# Reading a nanobody interface on a DUF29 protein

The starting design was a 124-residue nanobody directed at a DUF29 domain-containing protein from Oscillatoriophycideae.

Target sequence: MGRSEKTAVKSLSLQITIHLLLYQFWTTERERNSNHWAAEMITFRVQLEDKLTTDLSKFLELELDNIYENARLIAEKKTGLKNLPIICPYSLTQILEKQWFPDTDNQ

Starting nanobody: QVQLQQSGGGLVQAGGSLRLSCAASGRTSSLLTMGWFRQAPGKEREFVGGIKWIGSTTTYADSVRGRFTISRDDAKATVYLQMNSLKPEDTAVYYCATGLAVTPRELLTDESIWGQGTQVTVSS

Computed backbone of the complex, before any changes:
């Protein structure tokens, strides 16, 4: 398993996780942007599924907390929000599932 | 720690049906596949069928295709194996497994989380 493959799946997972945070928590922009964010997430999830192997899934599970911490910092800078969860609220399965989106009723 | 608790099984006449259950407990949130395997006396453990959580894709061994169906109940964290049209050749201890394998067939390793096994006996 090459370093470029690990970098690629981390980058895709990061992008998905950033968009999950925007979709779930950036409520003032959701009405205007949620379809766009959902489409972007599906695009990244398709690419991630195409690259994913059992070894890379193990790698992502080990890296999930680090990926989330970076996603949280980026999302905070994009949105100005100060209250995003400190602990990753998403599982690897949720990150990978093309048609899954967070429940927006939990504000 | 993830644990798998199996239930169902037993003795049934050929042509009959049984449903096996595999209930997961603990931290299940990052598991990607669930698989069913069986081991008949004197034989190696073999793949029966499995499910990928992504897309809910199921796959089956040729010997059970059309007779066995896998389903899931996410609220109960449970996967079911519905076994129809049972044959004496289906007699085995059935095991469920789960883990980070991207295909259910790849779950046949020591790294997977295994259920305790349940006996299915099909009489002629």

Every structure and binding outcome here came from computational prediction, not measurement. Numbering runs sequentially along each chain rather than following an antibody scheme.

All three binding loops met a largely helical site. In CDR1, Ser30 hydrogen-bonded to target Glu61 and lay against Leu92, the Leu31 backbone bonded to target Thr93, and Leu32 rested on target Leu96. Ile54 of CDR2 shared that leucine.

In CDR3, Leu100 lay across target Lys58 and Glu61, its backbone bonded to Ser57. Val102 covered target Leu52, Thr53 and Thr54, with a backbone hydrogen bond to the last. Binder Glu106 also bonded to Thr54, and binder Glu111 formed a salt bridge with Lys58.

Each candidate was made from the baseline, the best design up to that point, and compared with it.

## 1. S29G, L32T and L100F

Together, S29G, L32T and L100F sharply reduced predicted binding. The candidate could not be placed reliably, so its contacts were unknown. Binder Ser29 had only grazed the target, but Leu32 and Leu100 had both supplied packing. Shrinking one leucine and enlarging the other may have spoiled the fit, though no single replacement could be blamed.

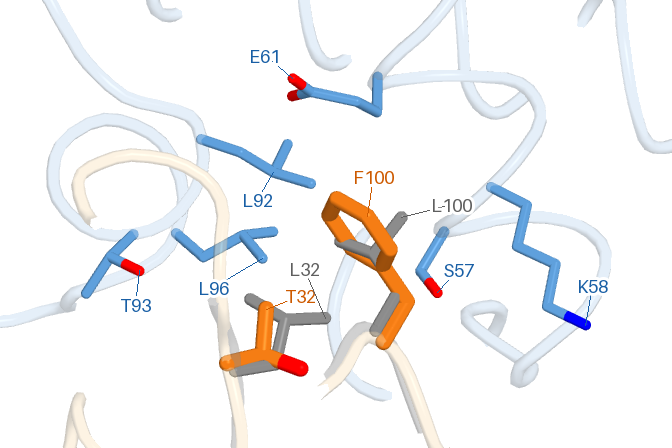
L32T and L100F laid onto the earlier pose near target Lys58, Glu61 and Leu96, with old side chains gray, new ones orange and target residues blue. Each close-up shows one of several predicted models, with close polar atoms joined by dashes; the text follows the consensus of the predictions, so the two can differ.

## 2. S30A, I54W and L100V

With S30A, I54W and L100V in place, the nanobody was predicted to bind far worse. No dependable pose emerged. Alanine lacked the hydroxyl that binder Ser30 had offered target Glu61, tryptophan added bulk beside target Leu96, and valine shortened the side chain facing target Lys58. Any of these could have mattered.

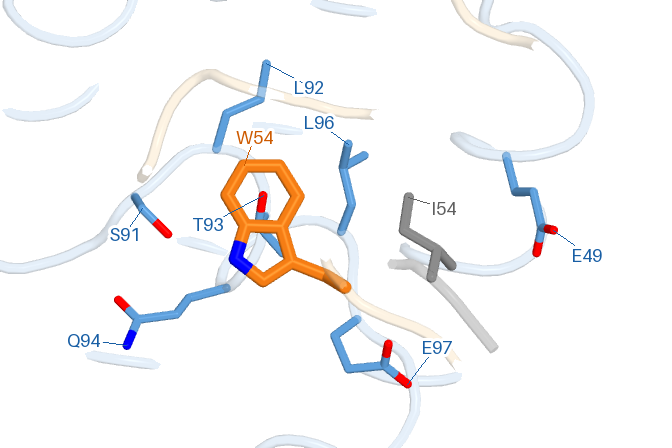
I54W laid onto the earlier pose near target Thr93, Leu96 and Glu97.

## 3. S29G, L32S and G55R

S29G, L32S and G55R made the candidate far inferior to the baseline in predicted binding. Its placement was uncertain. Serine removed the hydrophobic side chain that had met target Leu96. Arginine at binder position 55 might have paired with nearby target Glu97, but any such benefit did not rescue the combination.

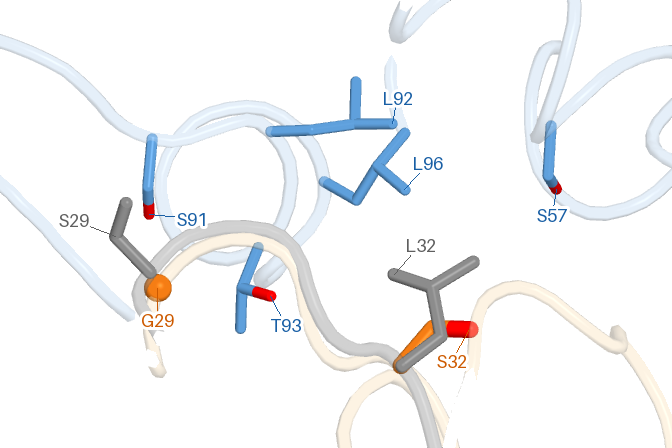
S29G and L32S with target Ser91, Leu92, Thr93 and Leu96.

## 4. E111D

E111D made essentially no difference to computed binding, and the baseline stayed. Aspartate, one carbon shorter than glutamate, scarcely reached target Lys58, but the neighbouring binder Asp110 took over the salt bridge. The lysine kept an acidic partner, which may explain the even result.

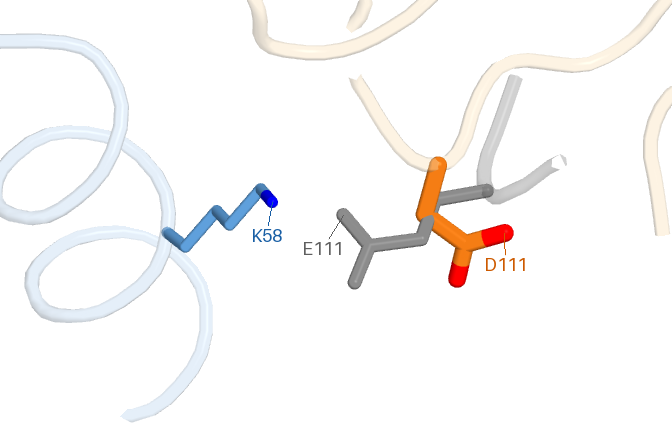
E111D with target Lys58.

## 5. I54V

With I54V, predicted affinity was neither gained nor lost, so the replacement was not kept. Valine preserved the contact with target Leu96 and also lay against Glu97. Isoleucine's extra carbon appeared dispensable here.

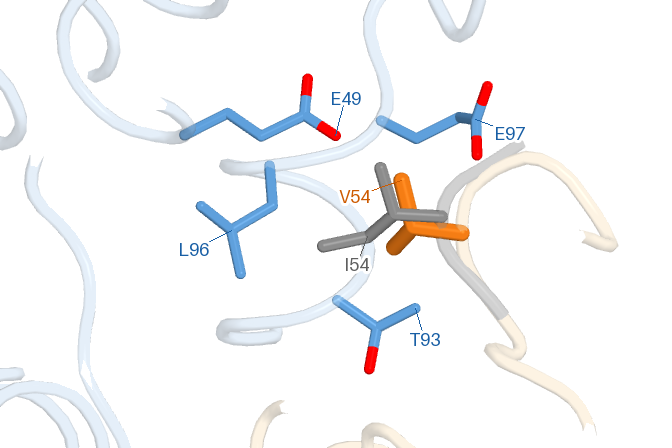
I54V with target Thr93, Leu96 and Glu97.

## 6. L100F

Swapping in L100F left a much weaker predicted binder. No convincing complex formed in the model. Leucine had fitted against target Lys58 and Glu61 while its backbone bonded to Ser57, and a rigid ring may not have suited that space. This replacement alone was enough to produce a loss like that of candidate 1.

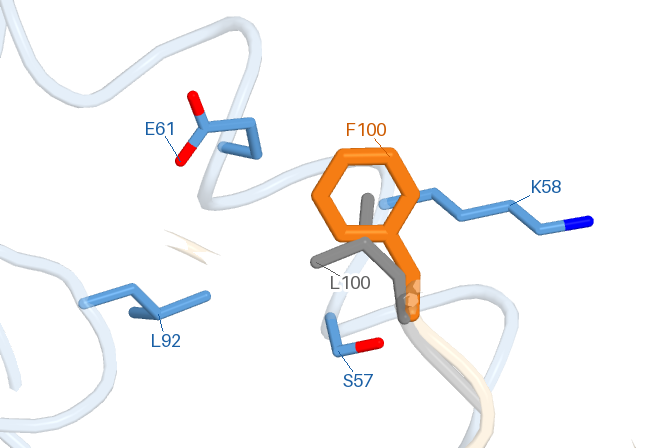
L100F with target Ser57, Lys58, Glu61 and Leu92.

## 7. S29R, S30N and V102I

The combination of S29R, S30N and V102I improved predicted binding and became the baseline. Where binder Ser29 had only brushed the surface, Arg29 hydrogen-bonded to the backbone of target Pro89 and Tyr90 and lay against Ser91. Arginine's length and multiple donors suit exposed loop carbonyls.

Binder Asn30 kept the bond to target Glu61, packed against it and Leu92, and added a bond to the Leu92 backbone. Ile102 retained valine's packing with target Leu52 and Thr53 and its backbone bond to Thr54. The new CDR1 bonds offered a likely explanation, but the three contributions were not separated.

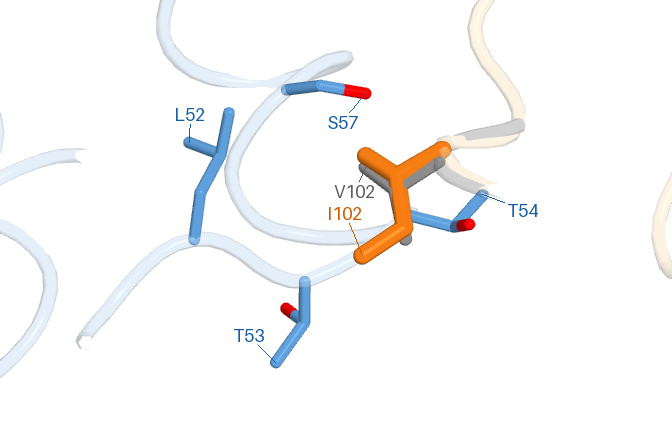
V102I with target Leu52, Thr53, Thr54 and Ser57.

## 8. N30K

With N30K, the nanobody was expected to bind far worse. The model no longer settled on a pose. A lysine beside target Glu61 looked complementary in charge, but asparagine had fitted closely between that residue and Leu92. Lysine was perhaps too long to reproduce this arrangement.

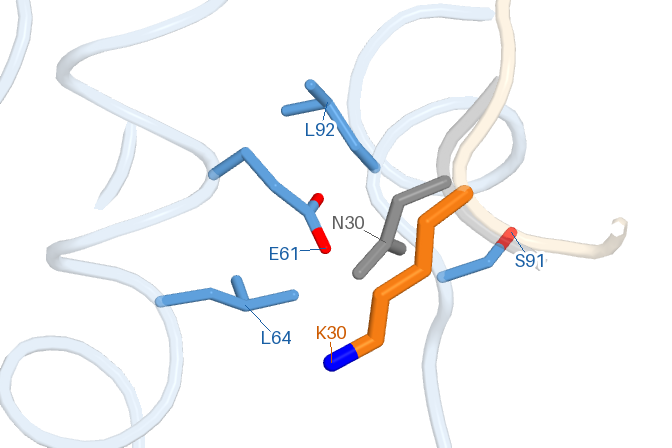
N30K with target Glu61, Leu64, Ser91 and Leu92.

## 9. N30I, L32I and L100I

N30I, L32I and L100I left modelled binding far below the baseline's. No trustworthy pose was found. Isoleucine could not make the side-chain hydrogen bonds of binder Asn30. The other replacements moved a branch closer to the backbone, possibly disturbing how Leu32 had met target Leu92 and Leu96, and Leu100 had met Lys58 and Glu61.

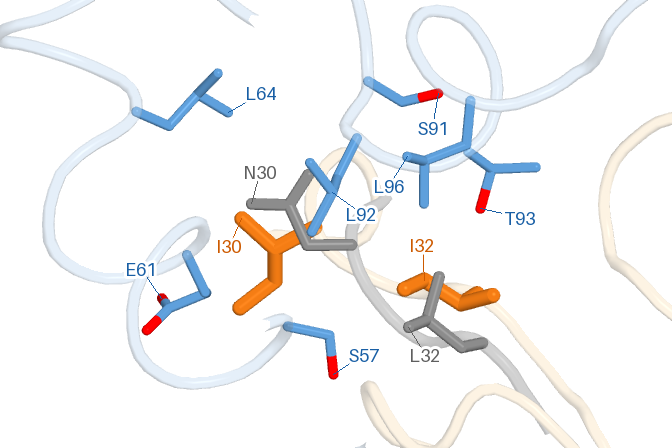
N30I and L32I with target Glu61, Leu92 and Leu96.

## 10. I54V

I54V was predicted to improve binding, and it was carried forward. Valine touched the same target residues as isoleucine, namely Thr93, Leu96 and Glu97, while binder Asn30 lost its hydrogen bond to target Glu61. These contacts did not explain the gain. The same replacement had been neutral in candidate 5, so its value seemed to depend on the surrounding sequence.

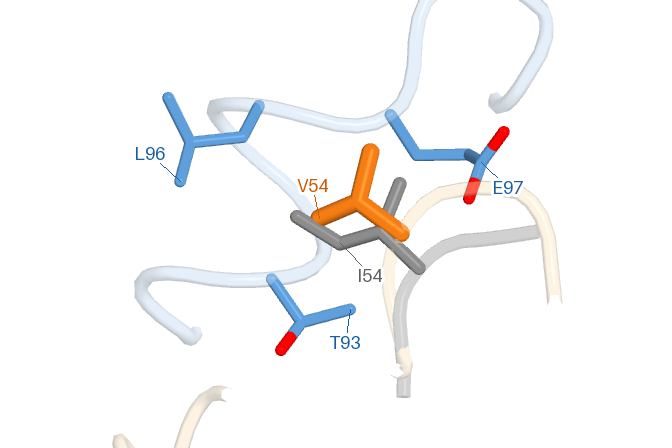
I54V with target Thr93, Leu96 and Glu97.

## 11. R29S, S56N and I102V

As a result of R29S, S56N and I102V, much predicted affinity was lost. Binder Arg29 had been bonding to the backbone of target Cys88 and Tyr90. Serine gave up those bonds, although its own backbone bonded to Ser91 and Thr93. Binder position 56 had no lasting contact either way, and Val102 matched isoleucine's contacts. Losing arginine was therefore the most visible explanation, though not an isolated one.

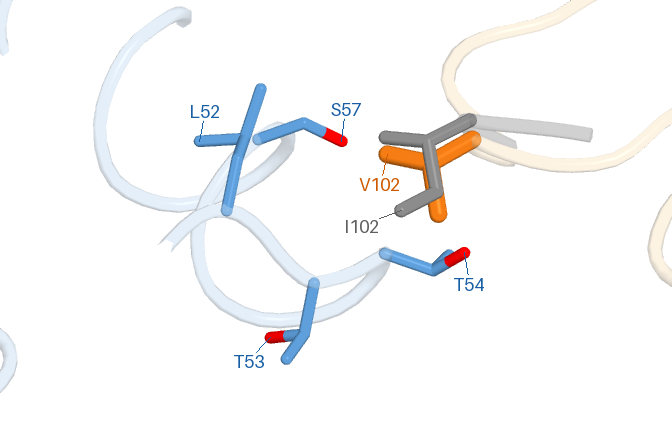
I102V with target Leu52, Thr53, Thr54 and Ser57.

## 12. K52R, V54L and L100I

Swapping in K52R, V54L and L100I gave a much weaker predicted binder. Several contacts nevertheless appeared. Binder Arg52 formed a salt bridge with target Glu97, where lysine had only skimmed Glu49. Ile100 added packing against target Ser57 and Leu92, and binder Leu32 reached Thr93.

However, binder Leu54 traded target Leu96 for Gln94, and binder Gly55 lost a backbone bond to Glu97. The Lys58 salt bridge also passed from binder Glu111 to Asp110. A disturbed CDR2 fit may have outweighed the additions.

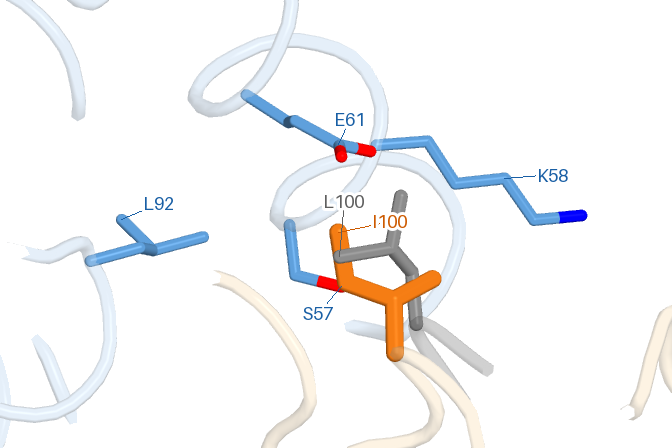
L100I with target Ser57, Lys58, Glu61 and Leu92.

## 13. R29G, L32F and L100K

R29G, L32F and L100K greatly reduced predicted binding. The candidate had no reliable placement. Glycine removed the arginine that bonded to the target loop, phenylalanine added bulk against target Leu92 and Leu96, and lysine put a positive charge near target Lys58. Each was a possible liability.

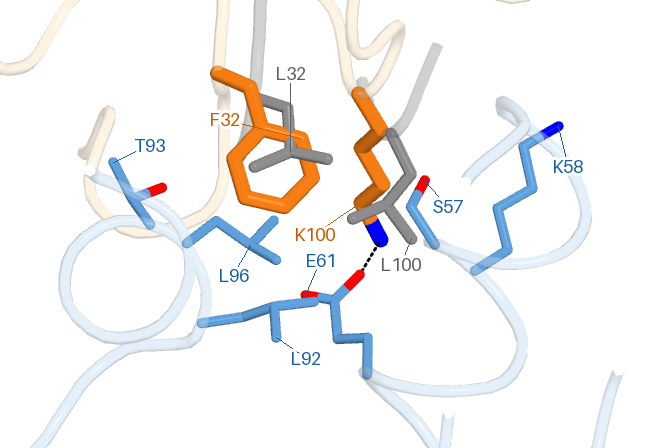
L100K and L32F with target Lys58, Glu61, Leu92 and Leu96.

## 14. R29N, N30D and L31Y

Carrying R29N, N30D and L31Y, the nanobody was predicted to bind far worse. Binder Asn29 stayed against target Ser91 and bonded to it through the backbone, but lost the bonds to Cys88 and Tyr90. Asp30 retained the bond to the target Leu92 backbone while placing a negative charge beside Glu61. Tyr31 lost the backbone bond to target Thr93. Repulsion and missing hydrogen bonds probably both contributed.

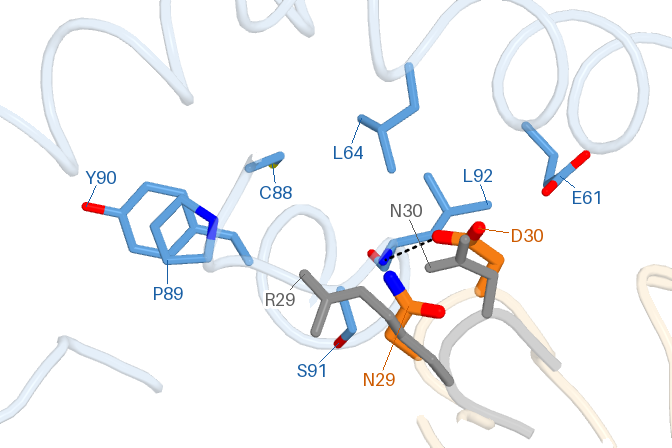
R29N and N30D with target Glu61, Cys88, Tyr90, Ser91 and Leu92.

## 15. I102L

I102L made the nanobody inferior to the baseline in computed binding. Leucine kept the packing against target Leu52, Thr53 and Thr54 and the backbone bond to Thr54, so the contacts did not explain the drop. Isoleucine's branch next to the backbone may have suited this surface or the loop's shape better.

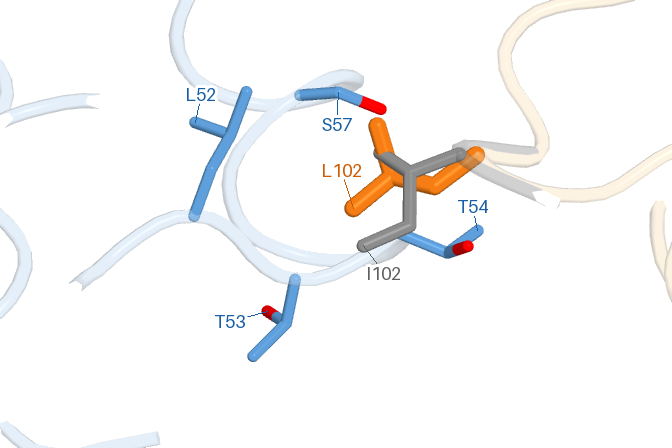
I102L with target Leu52, Thr53, Thr54 and Ser57.

## 16. M34V, W53F and E111D

M34V, W53F and E111D were predicted to improve binding, and together they formed the new baseline. Binder position 34 made no sustained contact before or after, and Phe53, like tryptophan, only grazed target Thr93 and Glu97. Asp111 left target Lys58 to binder Asp110, as in candidate 4, while binder Leu31 lost its backbone bond to Thr93. The contacts did not account for the gain, though the smaller side chains may have helped the loops settle.

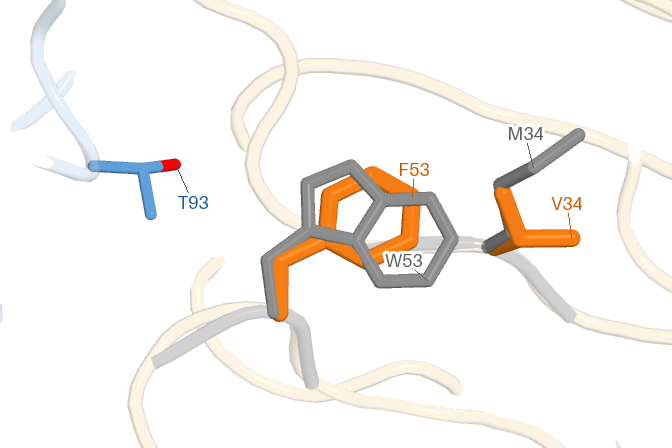
W53F and M34V with target Thr93.

## 17. N30V, L32N and L100Y

With N30V, L32N and L100Y, a large amount of predicted affinity was lost. The pose became uncertain. Valine removed the amide of binder Asn30, asparagine put a polar group where Leu32 had met target Leu92, and tyrosine brought another ring to position 100. The last echoed L100F, although all three could have contributed.

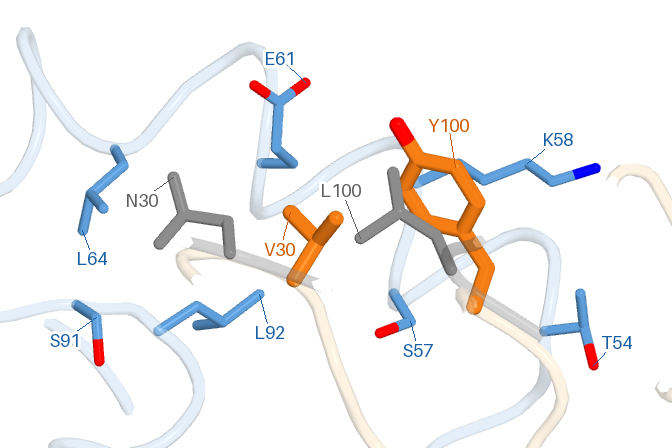
L100Y and N30V with target Ser57, Lys58, Glu61 and Leu92.

## What the target favored

The best design was candidate 16, carrying S29R, S30N, M34V, W53F, I54V, V102I and E111D. It had a confidently modelled interface and was predicted to bind far better than the start.

Final nanobody: QVQLQQSGGGLVQAGGSLRLSCAASGRTRNLLTVGWFRQAPGKEREFVGGIKFVGSTTTYADSVRGRFTISRDDAKATVYLQMNSLKPEDTAVYYCATGLAITPRELLTDDSIWGQGTQVTVSS

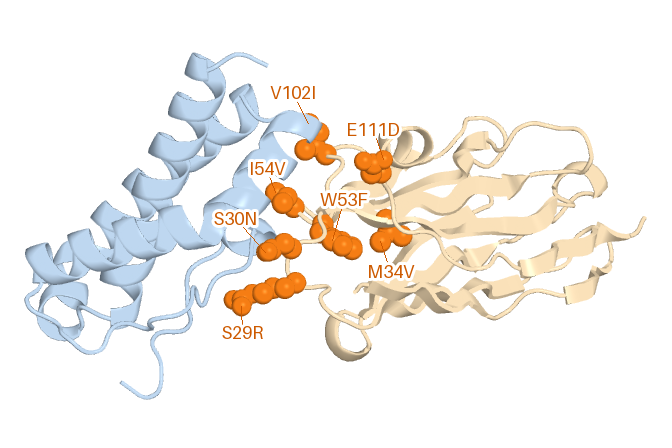
The whole final complex, with the target pale blue, the binder pale orange and side chains that differ from the start as orange spheres.

In CDR1, the predictions favored a long hydrogen-bond donor, Arg29, reaching the backbone of the target's Cys88–Tyr90 loop. Beside it they favored a compact neutral amide, Asn30, between target Glu61 and Leu92, and a hydrophobic Leu32 against Leu92. In CDR2, a small branched Val54 suited target Thr93, Leu96 and Glu97, with binder Gly55 bonding to Glu97 through its backbone.

In CDR3, they favored Leu100 across target Lys58 and Glu61, and Ile102 over target Leu52 to Thr54, each secured by a backbone hydrogen bond. Binder Glu106 supplied a bond to target Thr54, and an acidic residue, finally Asp110, paired with target Lys58.

The clearest things to avoid, each predicted to weaken binding on its own, were lysine at binder position 30, phenylalanine at 100 and leucine at 102. Combined replacements argued more tentatively against removing Arg29, changing Leu32, enlarging position 54 or placing an acid beside target Glu61.